Exploring a minibinder for a Streptomyces acyl carrier protein

The target is an acyl carrier protein from Streptomyces.

Target sequence: MSTIKEQVIQLIATQLGVKEQEVTPEKSLVDDLGADSEDTLELKVVLEDHFGIVIPDEEAERIRTVQHAINYAMASR

Starting minibinder: PSEEEMRAAIERQLDGLRKYFREVLRKMAETGPEKVDEKLVDEQMAQLIDIQEMVEEEEDPAEIQEKINEMIAELESGEGEEIRELLNQ

Structure prediction before any mutation:
Amino acid sequence: MSTIKEQVIQLIATQLGVKEQEVTPEKSLVDDLGADSEDTLELKVVLEDHFGIVIPDEEAERIRTVQHAINYAMASR
Amino acid sequence: PSEEEMRAAIERQLDGLRKYFREVLRKMAETGPEKVDEKLVDEQMAQLIDIQEMVEEEEDPAEIQEKINEMIAELESGEGEEIRELLNQ
Repeated sequence: MSTIKEQVIQLIATQLGVKEQEVTPEKSLVDDLGADSEDTLELKVVLEDHFGIVIPDEEAERIRTVQHAINYAMASR
Repeated sequence: PSEEEMRAAIERQLDGLRKYFREVLRKMAETGPEKVDEKLVDEQMAQLIDIQEMVEEEEDPAEIQEKINEMIAELESGEGEEIRELLNQ
């Protein structure tokens, strides 16, 4: 059974084409994991679809690290 | 109380904490980054995530409750003042 944290890490790793072990909470999606603007838009959609939620654009702009994505997923359950 | 009753109470408290931080995240987006230290919010959310993992691993409900009490005490202390001020905006 995977936790919310594990699910978010898996989604990020898949979307960005990196190994799960590289995806740690302190990593920046852009600066550390190499996400471009298309990756960040697609990640928003992937998170919305996986968790069945809506992420308003102004809140999505604050999802800059792996920890931020985990925080939002946890708080929205 | 039975273990079942204790676990139900834990779930209600976690639901309350998740909703509390959902509002924090929403307010941060509205007010911009200068109103609250994002590092403080990250630290509090990490505690909530750890507590949720304790529940999923079926750890002792008394120990889980103790961690919830510690988190609430920190949020109500001076350490949580920035977060409370944000929510009052």

All structures and binding outcomes here are computed from models of the interface rather than measured.

1. The starting design is the first reference. Its D42, in helix 2, rests against target Q67 and hydrogen-bonds to target N71. What does the extra carbon of D42E do? Result: The variant ranks far worse. E42 bonds to target H68 instead, suggesting that the shorter side chain is better sized for N71.

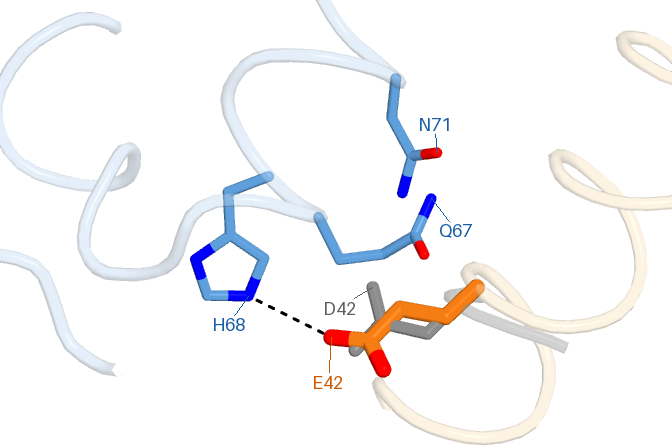
D42E beside target Q67, H68 and N71, with the old side chain gray, the new one orange and target residues blue. The close-ups each come from a single predicted structure, whose polar contacts are dashed; a bond that most other predictions lack is treated as absent in the text.

2. Binder E38, in helix 2, forms salt bridges with target R62 and R64. How does E38S fare? Result: It underperforms in silico. S38 only grazes target H68, and binder R22 loses hold of target Y72. Serine is probably too short to reach the arginines.

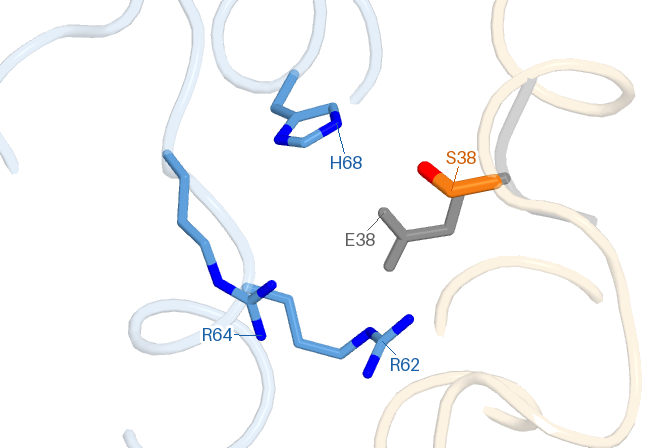
E38S with target R62, R64 and H68.

3. In helix 1, binder R22 pairs with target E59, hydrogen-bonds to Y72 and lies against Y72 and A75. The binder's loop residue P33 brushes target R62. What follows from R22N/P33Y? Result: A large predicted loss. Y33 leans on R62, while N22 keeps only A75, bonding to its backbone. Losing E59 and Y72 may be the cost, though the two mutations are not separated.

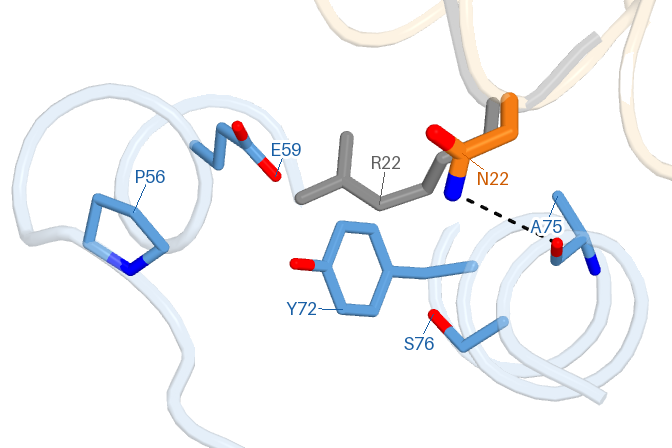
R22N with target P56, E59, Y72, A75 and S76.

4. Binder D42 meets target Q67 and N71, and I49, further along helix 2, sits against target I70 and M74. How does D42Y/I49D compare? Result: It ranks far worse, and the model cannot place the binder reliably. Either a bulky ring at 42 or a charge against nonpolar neighbours at 49 could be responsible.

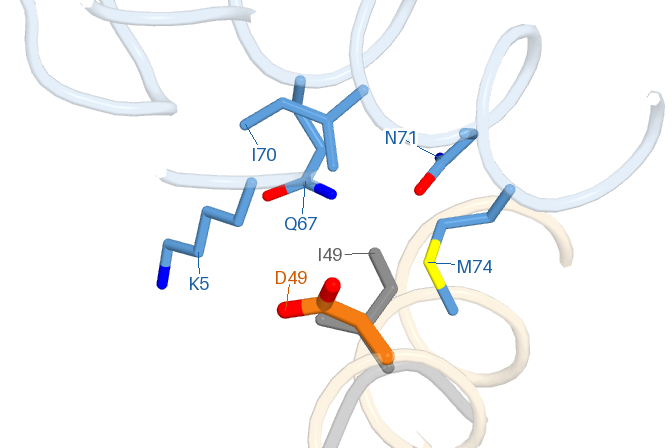
I49D with target K5, Q67, I70, N71 and M74.

5. Binder F21, in helix 1, grazes target A75, and E53, in helix 2, grazes target T3 and K5. What is the effect of F21L/E53Q? Result: Predicted binding is much weaker. Neither new residue holds a contact, binder R18 slips from target M74 to A75, and binder R22 loses target Y72. One or both of the original residues may help position others.

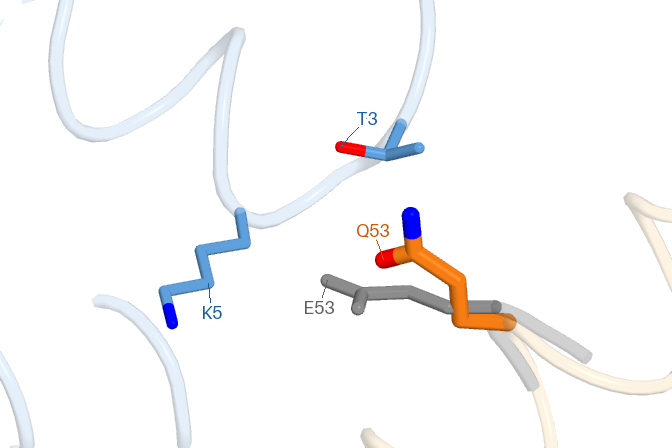
E53Q with target T3 and K5.

6. Binder R22 engages target E59, Y72 and A75. What does an aromatic ring, R22Y, make of this site? Result: The mutation is predicted to be very harmful. Y22 touches Y72, A75 and S76 but loses the salt bridge and hydrogen bond. Contact alone apparently cannot replace a flexible, positive side chain.

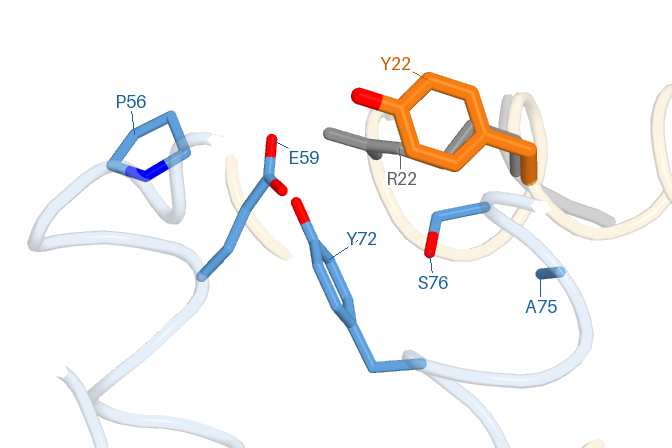
R22Y with target P56, E59, Y72, A75 and S76.

7. R22T/I49M alters both the binder arginine beside target E59, Y72 and A75 and the isoleucine on target I70 and M74. Where does it rank? Result: Far worse, with no dependable binding arrangement. Threonine lacks arginine's reach and charge, but the methionine's share is unknown.

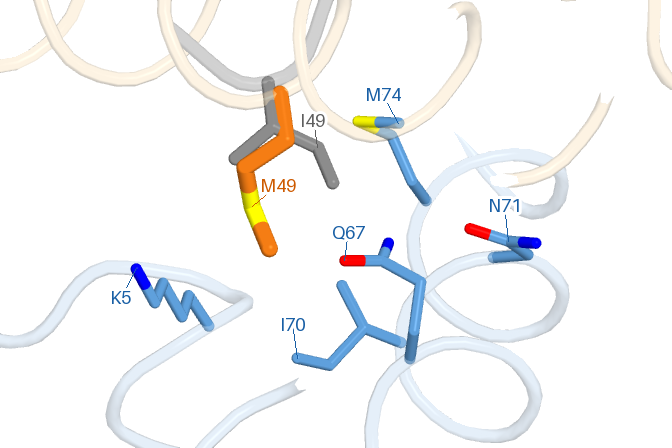
I49M with target K5, Q67, I70, N71 and M74.

8. In helix 1, binder D15 has no lasting target contact, while R18 lies along target M74 and R77. What happens with D15E/R18E? Result: A large predicted loss, with the binder's placement left uncertain. Glutamate might seem a natural partner for R77, but this pair of mutations gives that idea no support.

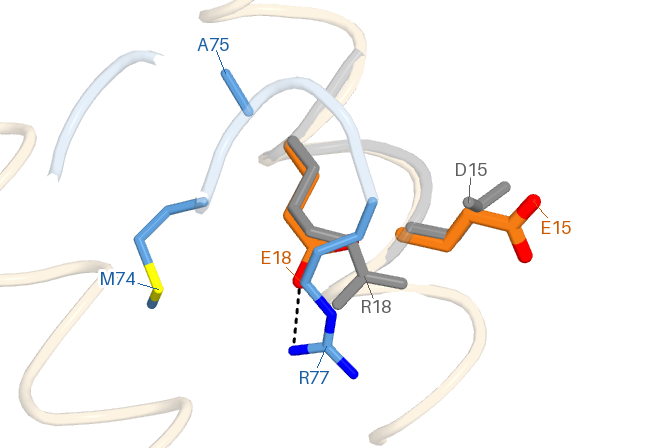
R18E and D15E with target M74, A75 and R77.

9. Binder E38 bridges to target R62 and R64. What if E38Q removes its charge but keeps its length? Result: The mutation is predicted to be harmless, and the reference stays. Q38 hydrogen-bonds to R62 and touches target H68. Taken with E38S, this suggests that polar reach matters more than charge.

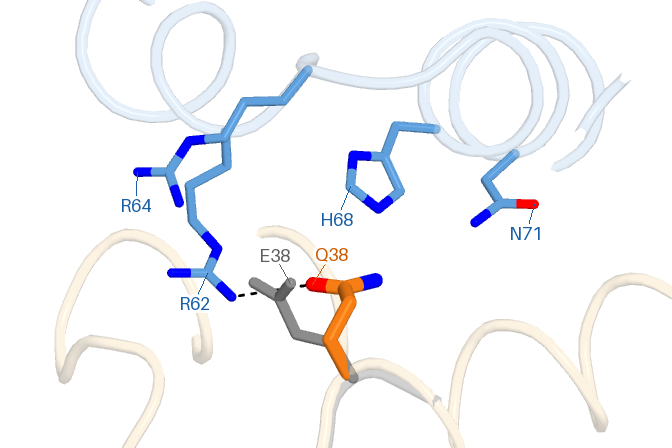
E38Q with target R62, R64, H68 and N71.

10. Binder A29, in helix 1, nestles against target E58 and E59. How is A29E received? Result: It underperforms badly in silico. E29 adds contact with target R62, but binder R22 leaves E59 and Y72 for the target backbone at A75 and R77. Added bulk and repulsion between glutamates probably shift the helix.

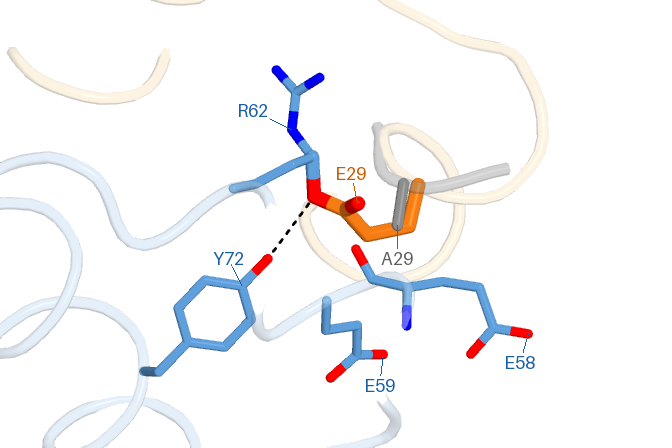
A29E with target E58, E59, R62 and Y72.

11. R22Y/E38H replaces the binder's partner for target E59, Y72 and A75 and its partner for R62 and R64. What is the combined effect? Result: The variant ranks far worse and yields no trustworthy complex. R22Y alone already brings a large predicted loss, so little can be said about histidine.

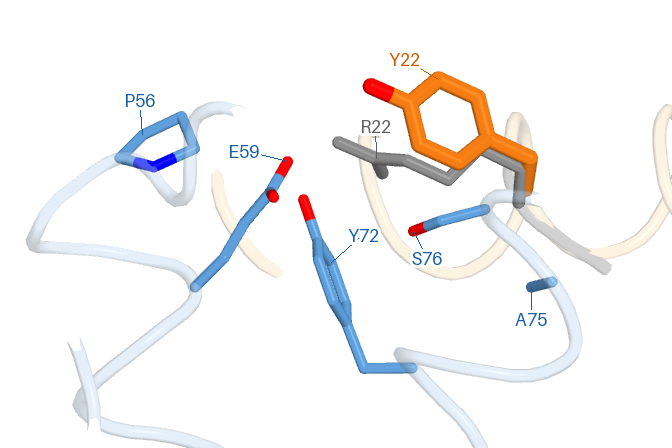
R22Y with target P56, E59, Y72, A75 and S76.

12. Binder R26, in helix 1, just reaches target E59, and I49 covers target I70 and M74. How does R26K/I49T do? Result: Predicted binding is weaker. K26 stays marginal, while T49 touches target K5 and I70 but loses M74. Binder R22 and D42 also lose target Y72 and Q67, respectively. Poorer nonpolar coverage at 49 is a plausible cause, though it is not isolated.

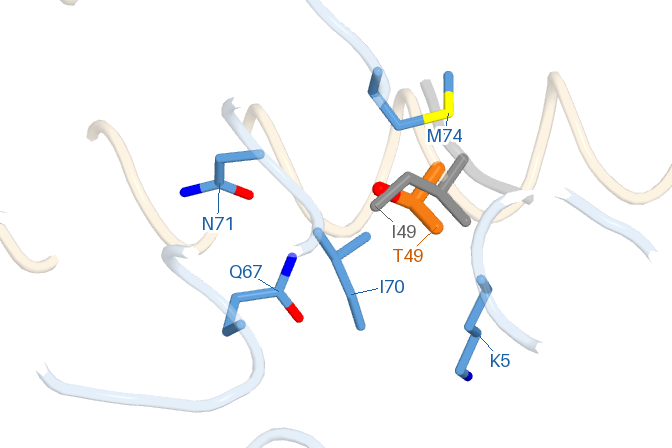
I49T with target K5, Q67, I70, N71 and M74.

13. Binder M28, in helix 1, skims target R62. What comes of M28Y? Result: A predicted loss. Y28 also only skims R62, and binder E38 trades its bridge to that arginine for a hydrogen bond to target H68. The ring may disturb its neighbours while adding little itself.

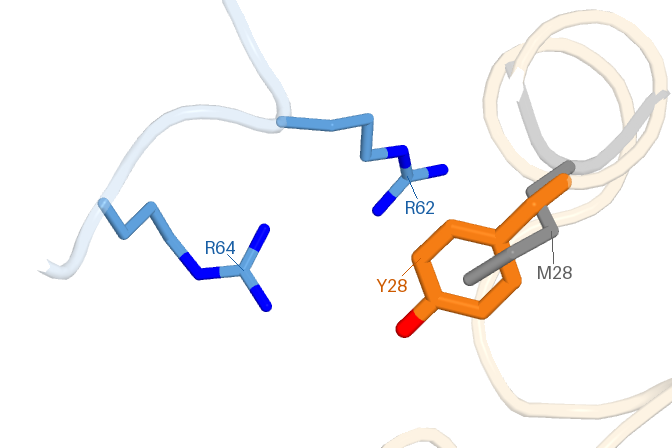
M28Y with target R62 and R64.

14. Binder R22 holds target E59, Y72 and A75, while P33 brushes target R62. How does R22K/P33D compare? Result: It outperforms the reference in silico and replaces it, so both mutations carry forward. K22 gives up E59 but still lies against Y72 and A75 and hydrogen-bonds to target S76. D33 forms a salt bridge with R62, and binder R26 now rests on E59. Lysine's arginine-like reach and the new loop contact may both contribute.

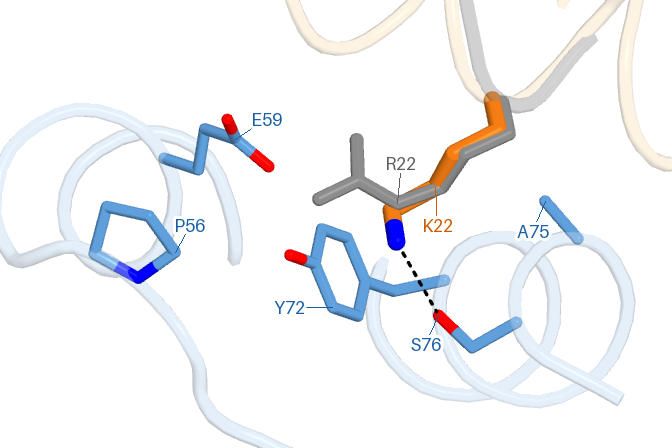
R22K with target P56, E59, Y72, A75 and S76.

15. Binder M45, in helix 2, contacts target N71 and M74. What does M45F bring? Result: A predicted gain, and the reference becomes R22K/P33D/M45F. F45 keeps N71 and exchanges M74 for A75. Its broad, rigid ring probably fits this face of the target helix more snugly.

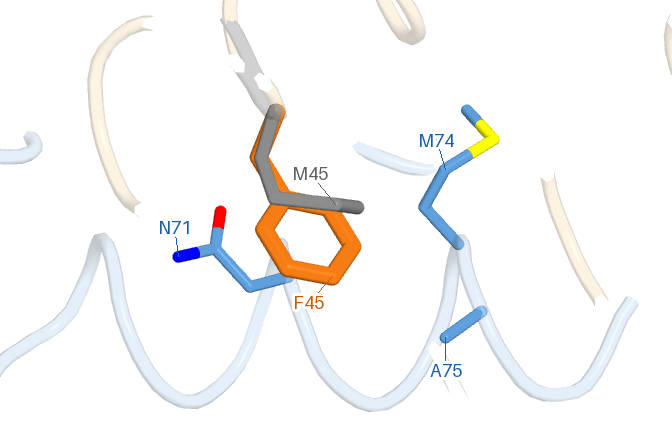
M45F with target N71, M74 and A75.

16. Binder F21 has only glancing contact with target A75. What happens when F21V shrinks it? Result: The variant ranks far worse, with no reliable docking. Target contacts do not explain this. Since the variant containing F21L also ranks far worse, the ring may support the binder's own helices.

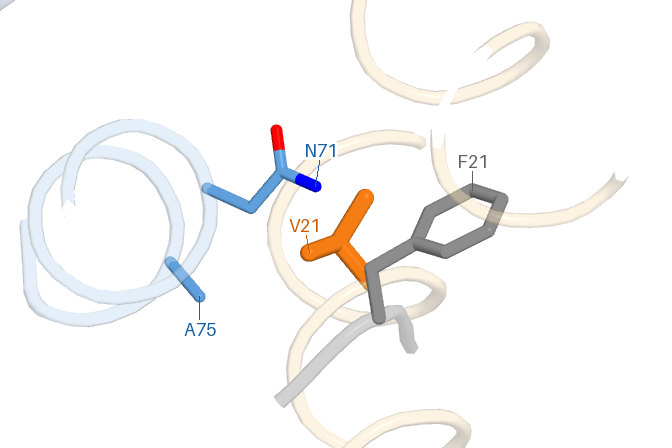
F21V with target N71 and A75.

17. Binder D33 forms a salt bridge with target R62. How much does D33S change? Result: The ranking is about level, and the reference keeps D33. S33 hydrogen-bonds to R62, so a small polar partner appears sufficient.

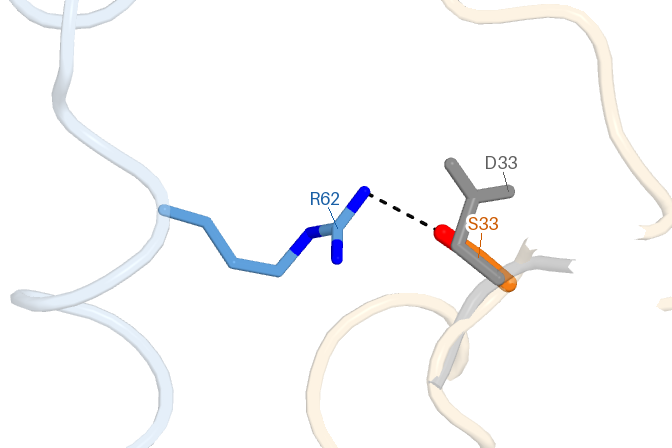
D33S with target R62.

18. Binder K22 stretches across target Y72 and A75. How does the branched, nonpolar side chain of K22V perform? Result: Predicted binding is much weaker. V22 touches only A75, and binder R26 loses target E59. Valine presumably lacks the reach and charge shared by lysine and arginine.

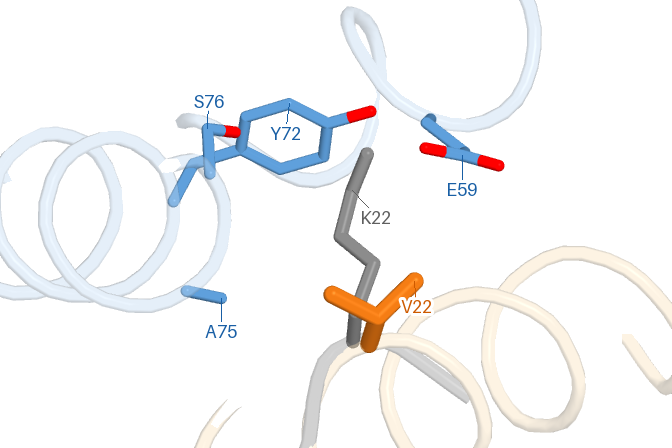
K22V with target E59, Y72, A75 and S76.

19. The binder's loop residue G32 lies at the fringe of target R62. What does G32W do? Result: It is predicted to be harmful. W32 finds no stable target contact, and the loop may depend on glycine's backbone freedom.

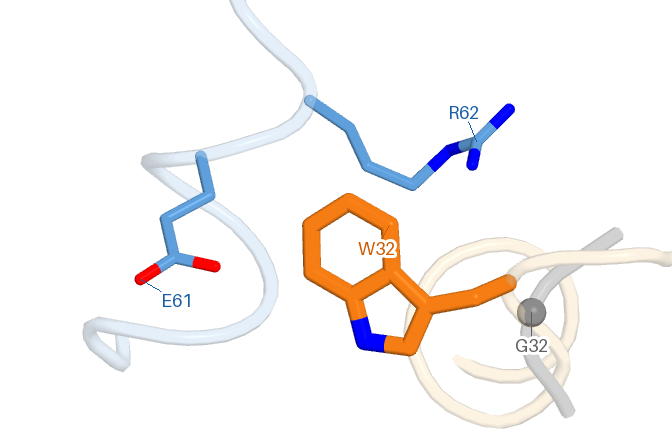
G32W with target E61 and R62.

The best design is R22K/P33D/M45F, which ranks far better than the start and has a confidently predicted interface.

Final sequence: PSEEEMRAAIERQLDGLRKYFKEVLRKMAETGDEKVDEKLVDEQFAQLIDIQEMVEEEEDPAEIQEKINEMIAELESGEGEEIRELLNQ

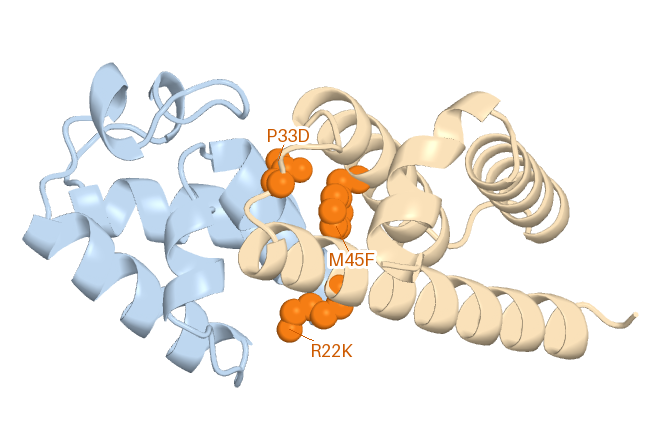
The final complex, with the target pale blue, the binder pale orange and side chains that differ from the start as orange spheres.

The predictions favor a binder that covers the target helix from Q67 to A75. Binder position 22 does best with a long, flexible, positive side chain across target Y72 and A75, and 42 with aspartate bonded to target N71. Phenylalanine is favored at 45, against target N71 and A75. Nonpolar binder L25 covers target Y72, while L48 and I49 cover M74, and R18 runs along M74, A75 and R77, although these are not tested singly.

Around target R62, the predictions favor polar partners that need not be charged: glutamate or glutamine at binder 38, and aspartate or serine at 33. They also favor keeping binder F21 and G32, despite their minimal contact with the target. The changes they disfavor are short or aromatic side chains at binder 22, glutamate at 42 or at 29 (beside target E58 and E59), serine at 38, and large rings at 28 or 32.